User: The target is a DUF2147 domain-containing protein from Ekhidna sp.

Target sequence: MRIKLNSILLFFQIGLTINVIAQKGPDSIVGNWVSSDGVRTVRVYKEKDKYKADIIKSNNPEETGKLILWNLVYDLESREWNDGKIQLPGMSHEVDCFIEMNKKDTMKITGYHGWRIFGSSEVYIKEL

Starting minibinder: LEEKKKELERLREELKKANAELKEYAKQNGANPDDPETQRLYEKKEDLEDAIFELQIEIHKEEAAQ

Backbone model:
Amino acid sequence: MRIKLNSILLFFQIGLTINVIAQKGPDSIVGNWVSSDGVRTVRVYKEKDKYKADIIKSNNPEETGKLILWNLVYDLESREWNDGKIQLPGMSHEVDCFIEMNKKDTMKITGYHGWRIFGSSEVYIKEL
Amino acid sequence: LEEKKKELERLREELKKANAELKEYAKQNGANPDDPETQRLYEKKEDLEDAIFELQIEIHKEEAAQ
């Protein structure tokens, strides 16, 4: 049996694709994340090139299902998800937000009004 | 594990205070990131956040190993 050239190239490309998938890009925030204090689990998902998140588990069950993050877009130059809004349960208004990933399995969400350095941050850990 | 969880709660309370100090300073003096006192207060906040995040990861790993 002779392996066709196209079959060899496809097998090699599959291997390279697996390596590229393991080095995630803008979609690396998609998935389930547990807040650092253990209070909430949120689901980050992509809809029409924007990222959103809702609460899927909480110490306060009334929070389940609430949309808390929206309008986030990935900015390649700054290597962050920005231009988004956050409104956690208990907040009277949404505020601006951005997301950074300092490590592969942790994301830092910062909500702010005005200057970013005055923002409040929370770390989320990827749920496995 | 329990000692780390207690330290985490202490650090979270200190971070809450550091955030309040930075915001109160800015309310009185303006939001100028070039101001040395703004930079000092921001660095204090960042140091507490870093300590909290590192401790949270340690706790998460210990709980996942159980």

Expert: Every structure and outcome here is a computed prediction, with no laboratory measurement behind it.

User: What happens with F53L in the binder?

Expert: F53, on the binder's second helix, rests against the target's V123. The variant is a poorer predicted binder than the starting design. It has no reliable placement on the target, so its new contacts are unknown. Leucine is still hydrophobic, which suggests that hydrophobicity alone is not enough here.

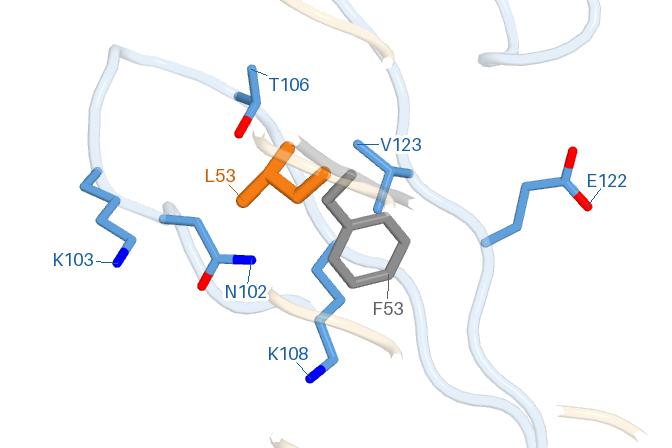
F53L near target K108, E122 and V123, with the old side chain gray, the new one orange and target residues blue. Each close-up shows one of several predicted models, with close polar atoms joined by dashes; the text goes by what most predictions agree on, which may be fewer bonds.

User: What about Q56T?

Expert: Q56, also on the second helix, lies against the target's S36 and hydrogen bonds to it. Threonine is predicted to diminish binding, and the binder's position becomes uncertain. Its hydroxyl can form hydrogen bonds, but may sit too close to the backbone to reach this partner.

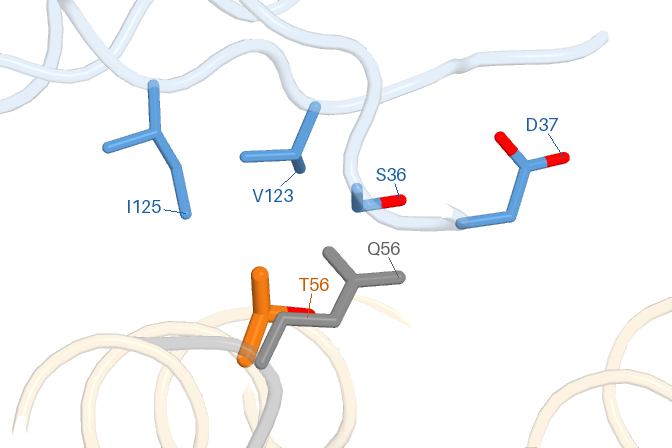
Q56T beside target S36 and D37.

User: How do I57L and H60F fare together?

Expert: Further along that helix, I57 touches the target's T106 and H60 its I125. The modelled interface deteriorates, leaving no trustworthy contacts to inspect. One substitution moves a side-chain branch and the other replaces a polar ring with a nonpolar one, and either could be responsible.

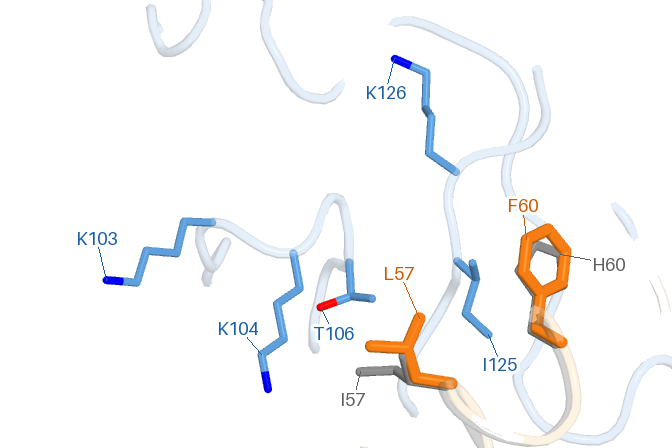
I57L and H60F near target T106 and I125.

User: And L22I with E49D?

Expert: L22, on the first helix, meets the target's F118, while E49, on the second, forms a salt bridge with the target's K108. This pair makes a poorer predicted binder with no dependable pose. Isoleucine changes the hydrophobic shape and aspartate shortens the reach of the charge, but their effects cannot be separated.

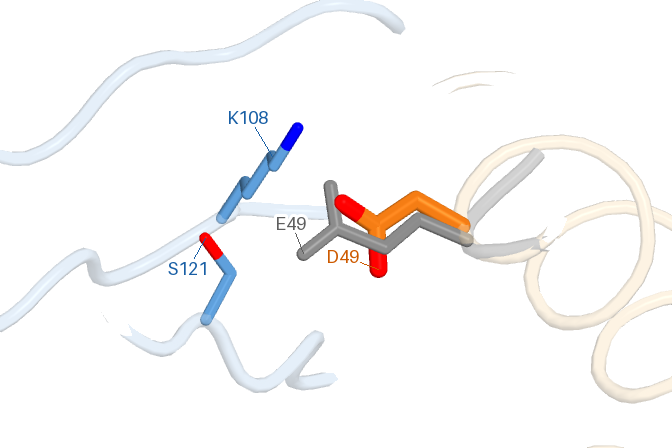
E49D near target K108 and S121, with the variant laid onto the earlier design's pose.

User: What do R12K and A26G do?

Expert: Both sit on the first helix, where R12 hydrogen bonds to the backbone of the target's S36 and A26 touches its F118. Together they are predicted to diminish binding, and no clear arrangement emerges. Lysine may not reproduce arginine's hydrogen bond, or glycine may cost a methyl contact and loosen the helix.

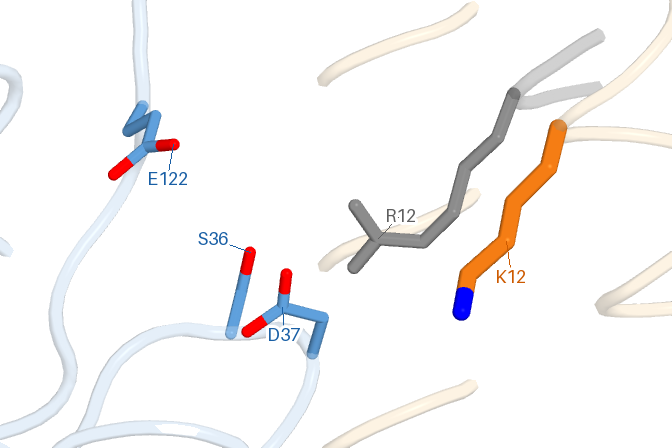
R12K near target S36, D37 and E122.

User: How does L22F compare?

Expert: L22 leans on the ring of the target's F118. With phenylalanine there, the modelled interface deteriorates and the binder cannot be placed with confidence. Aromatic rings can pack well together, but this spot may lack room for another.

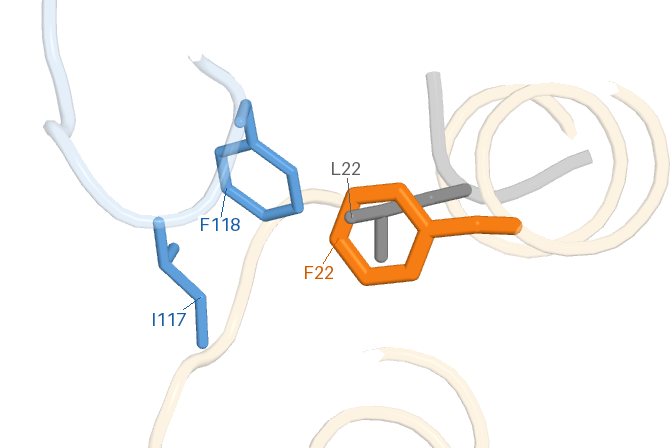
L22F beside target I117 and F118.

User: What about Q56N?

Expert: This shortens the side chain that hydrogen bonds to the target's S36 by one carbon, keeping its amide. The result is a poorer predicted binder whose contacts are uncertain. As with threonine, insufficient reach is a plausible cause.

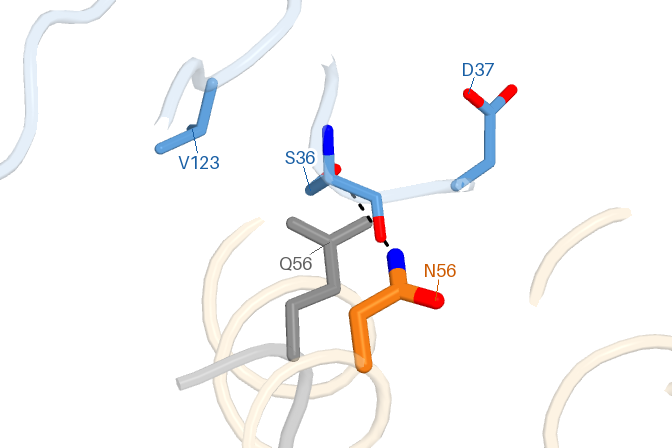
Q56N near target S36, D37 and V123.

User: And A31S combined with F53L?

Expert: A31, in the loop between the binder's helices, touches the target's W115 and F118, and F53 meets its V123. Binding is predicted to diminish, with no reliable pose. Serine's hydroxyl may suit those aromatic neighbors badly, but F53L is unfavorable alone, so A31S cannot be assigned the blame.

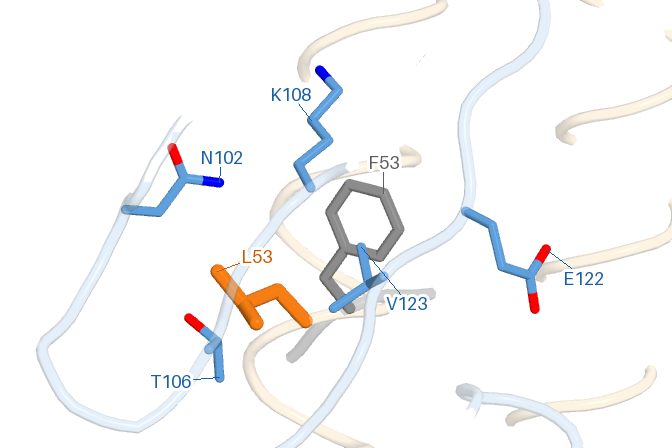
F53L near target T106, K108 and V123.

User: What does F53M do?

Expert: It exchanges the ring against the target's V123 for a flexible hydrophobic chain. The modelled interface deteriorates, so the starting sequence remains the best design so far. The placement is too uncertain for contacts to explain why, though methionine's flexibility could be a cost.

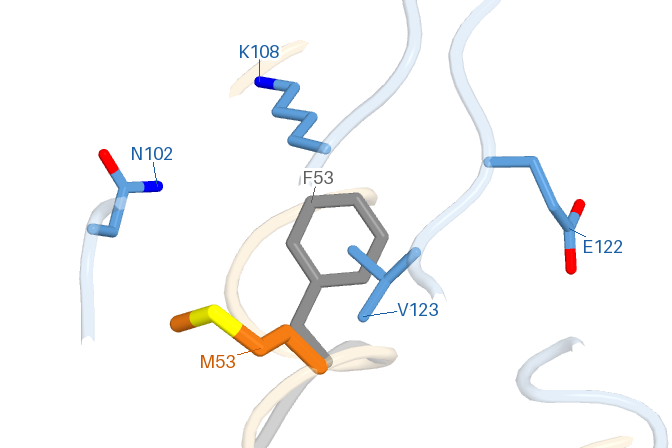
F53M near target E122 and V123, with the variant superimposed on the earlier design's pose.

User: How about A31V with Y42F?

Expert: A31 sits against the target's W115 and F118, and Y42, on the second helix, against its I117. This variant is a better predicted binder and becomes the best design so far, with both substitutions carried forward. V31 and F42 keep the same partners, although the binder's E46 loses its salt bridge to the target's K108. Valine adds nonpolar bulk and phenylalanine sheds a hydroxyl. Both plausibly suit this hydrophobic patch, but neither can be credited alone.

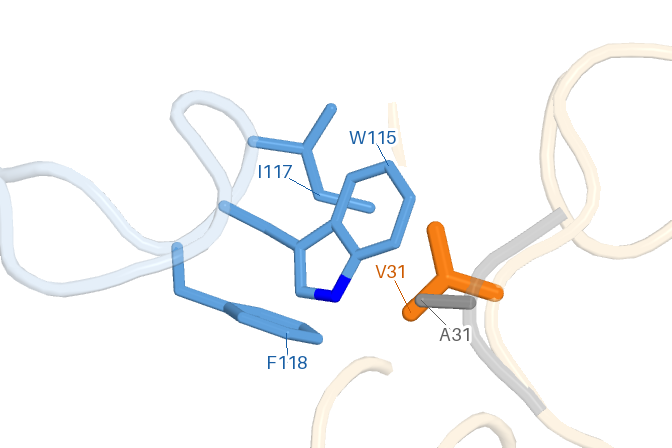
A31V beside target W115, I117 and F118, with the old binder laid onto the new pose.

User: What happens when F53V is added?

Expert: F53 still contacts the target's V123 in the best design so far. Valine is predicted to boost binding, and it is kept. V53 touches the same V123, so the gain brings no new partner. Given the leucine and methionine results, a compact side chain branched near the backbone may fit best, although those variants lack A31V and Y42F, which limits the comparison.

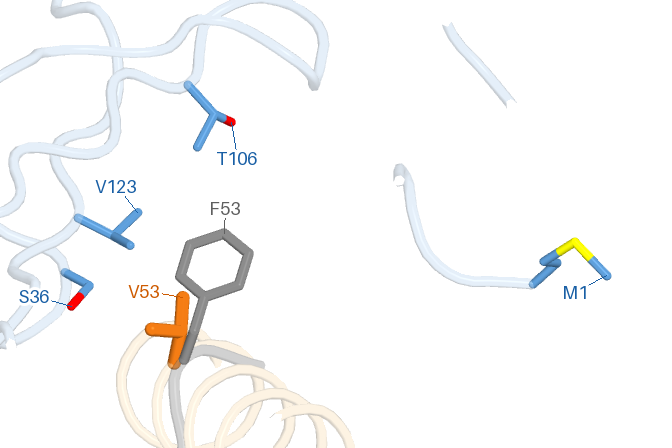
F53V near target S36, T106 and V123.

User: And E49H on top of that?

Expert: E49 pairs its negative charge with the target's K108. With histidine the modelled interface improves, making this the best design so far. H49 gives up the salt bridge, but lies against the target's S121 and hydrogen bonds to its backbone. Elsewhere, the binder's I57 gains contact with the target's S36, and H60 with its D37. A ring that both packs and hydrogen bonds may seat the helix better along this target strand.

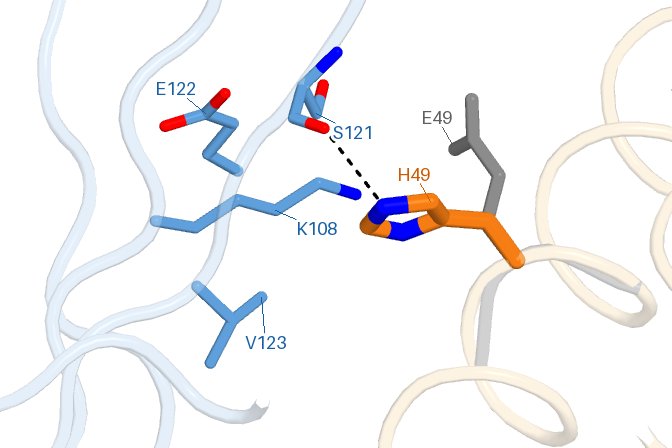
E49H beside target K108, S121 and E122.

User: What does L22V do to this design?

Expert: L22 now touches both I117 and F118 of the target. The variant is a far poorer predicted binder. V22 only grazes those residues, and the binder shifts. Its Q56 and H60 lose contact with the target's D37, and I57 with its S36. Valine seems too short to fill this space, and the effect appears to spread across the interface.

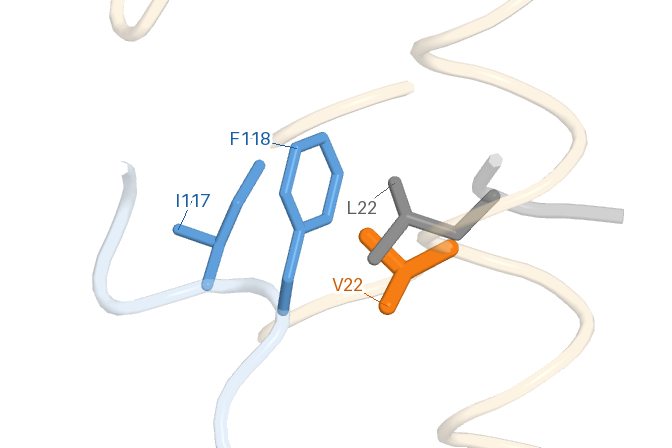
L22V next to target I117 and F118.

User: And L22Y?

Expert: Tyrosine replaces the same leucine against the target's I117 and F118. The modelled interface deteriorates sharply, and no credible pose remains. A bulky ring with a polar tip may fit poorly here. With phenylalanine and valine also unfavorable, leucine's particular size and shape seem to matter.

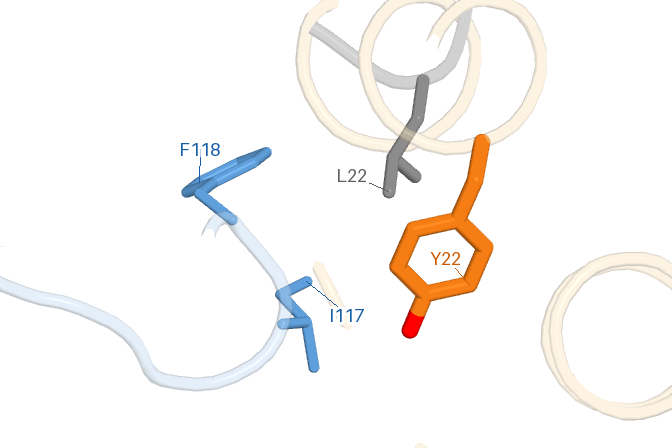
L22Y next to target I117 and F118.

User: How do H49D and I57D fare?

Expert: H49 contacts the target's S121 and bonds to its backbone, while I57 rests on its S36 and I125. The pair is predicted to diminish binding greatly, and the new contacts cannot be assigned. Aspartate may be too short to stand in for histidine, and a charge beside the nonpolar I125 could be costly. The share of each is unknown.

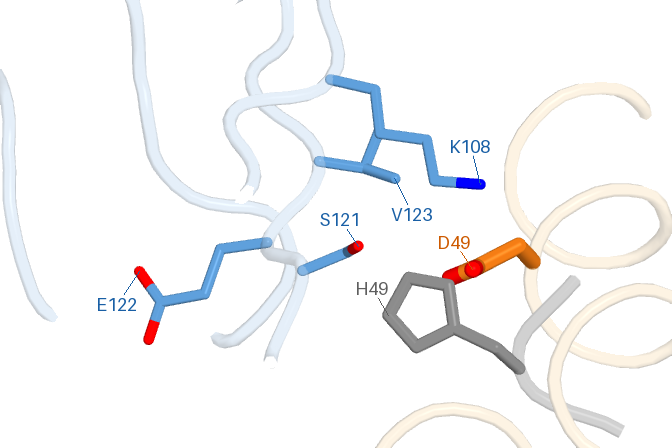
H49D near target K108, S121 and E122.

User: What does Q56N do in the best design so far?

Expert: Here Q56 hydrogen bonds to the target's S36 and touches both S36 and D37. Asparagine again gives a poorer predicted binder. N56 keeps both neighbors but loses the hydrogen bond. The binder's I57 also parts from the target's S36, and H60 from its D37 and G38. This supports the idea that glutamine's reach helps anchor this end of the helix.

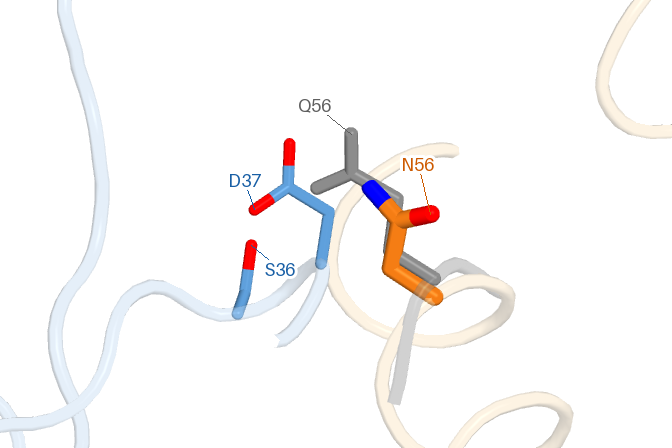
Q56N beside target S36 and D37.

User: What about E46F?

Expert: In the best design so far, E46 on the second helix once more forms a salt bridge with the target's K108. Phenylalanine makes the modelled interface deteriorate severely, with no reliable placement. Losing the charge pair may contribute, but the A31V and Y42F variant improves without that bridge, so the bulky nonpolar ring may itself be a problem.

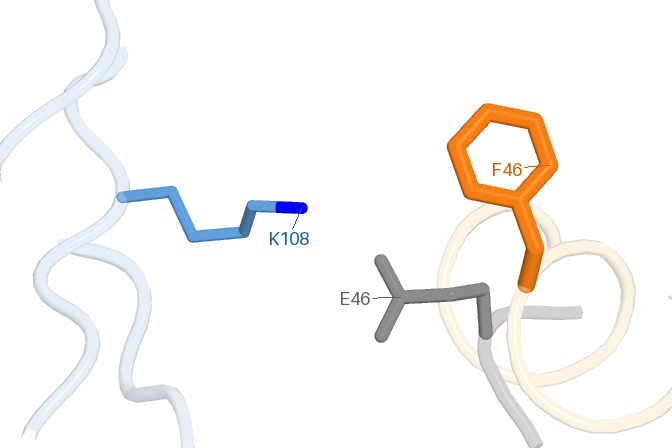
E46F beside target K108.

User: Which design comes out best overall?

Expert: The one carrying A31V, Y42F, E49H and F53V. It is a far better predicted binder than the start, and its interface is modelled with confidence.

Final sequence: LEEKKKELERLREELKKANAELKEYAKQNGVNPDDPETQRLFEKKEDLHDAIVELQIEIHKEEAAQ

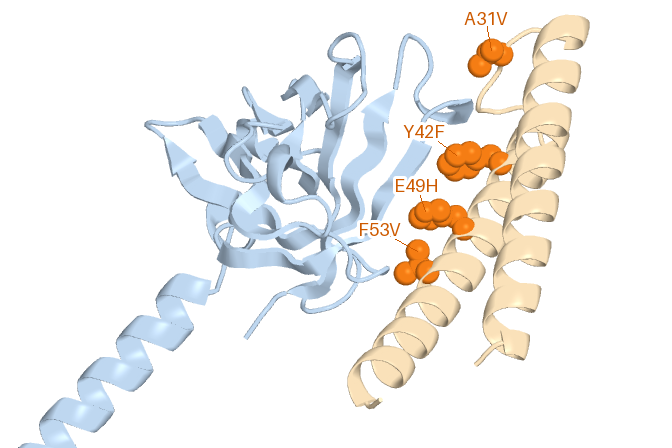
The whole final complex, with the target pale blue, the binder pale orange and side chains that differ from the start as orange spheres.

User: What does this target want from a binder?

Expert: The predictions favor closely fitted nonpolar side chains over the target's W115, I117 and F118. The binder covers that patch with L22, A26, V31 and F42, the last two supported only as a pair, and K23 also touches F118. A compact valine at binder position 53 suits the target's V123, while I57 rests on its S36 and I125.

They also favor polar groups with the reach to meet specific partners. The binder's K45 hydrogen bonds to the target backbone at I117 and G119, H49 to the backbone at S121, and Q56 to S36. E46 offers a negative charge to the target's K108, and H60 lies against its D37 and G38.

The predictions argue against valine or aromatic rings at binder position 22, shorter polar residues at 56, phenylalanine at 46, and aspartates at 49 and 57 together. Leucine and methionine at 53 are also disfavored, at least in the starting design, so even a chemically similar replacement appears to need a suitable length and shape.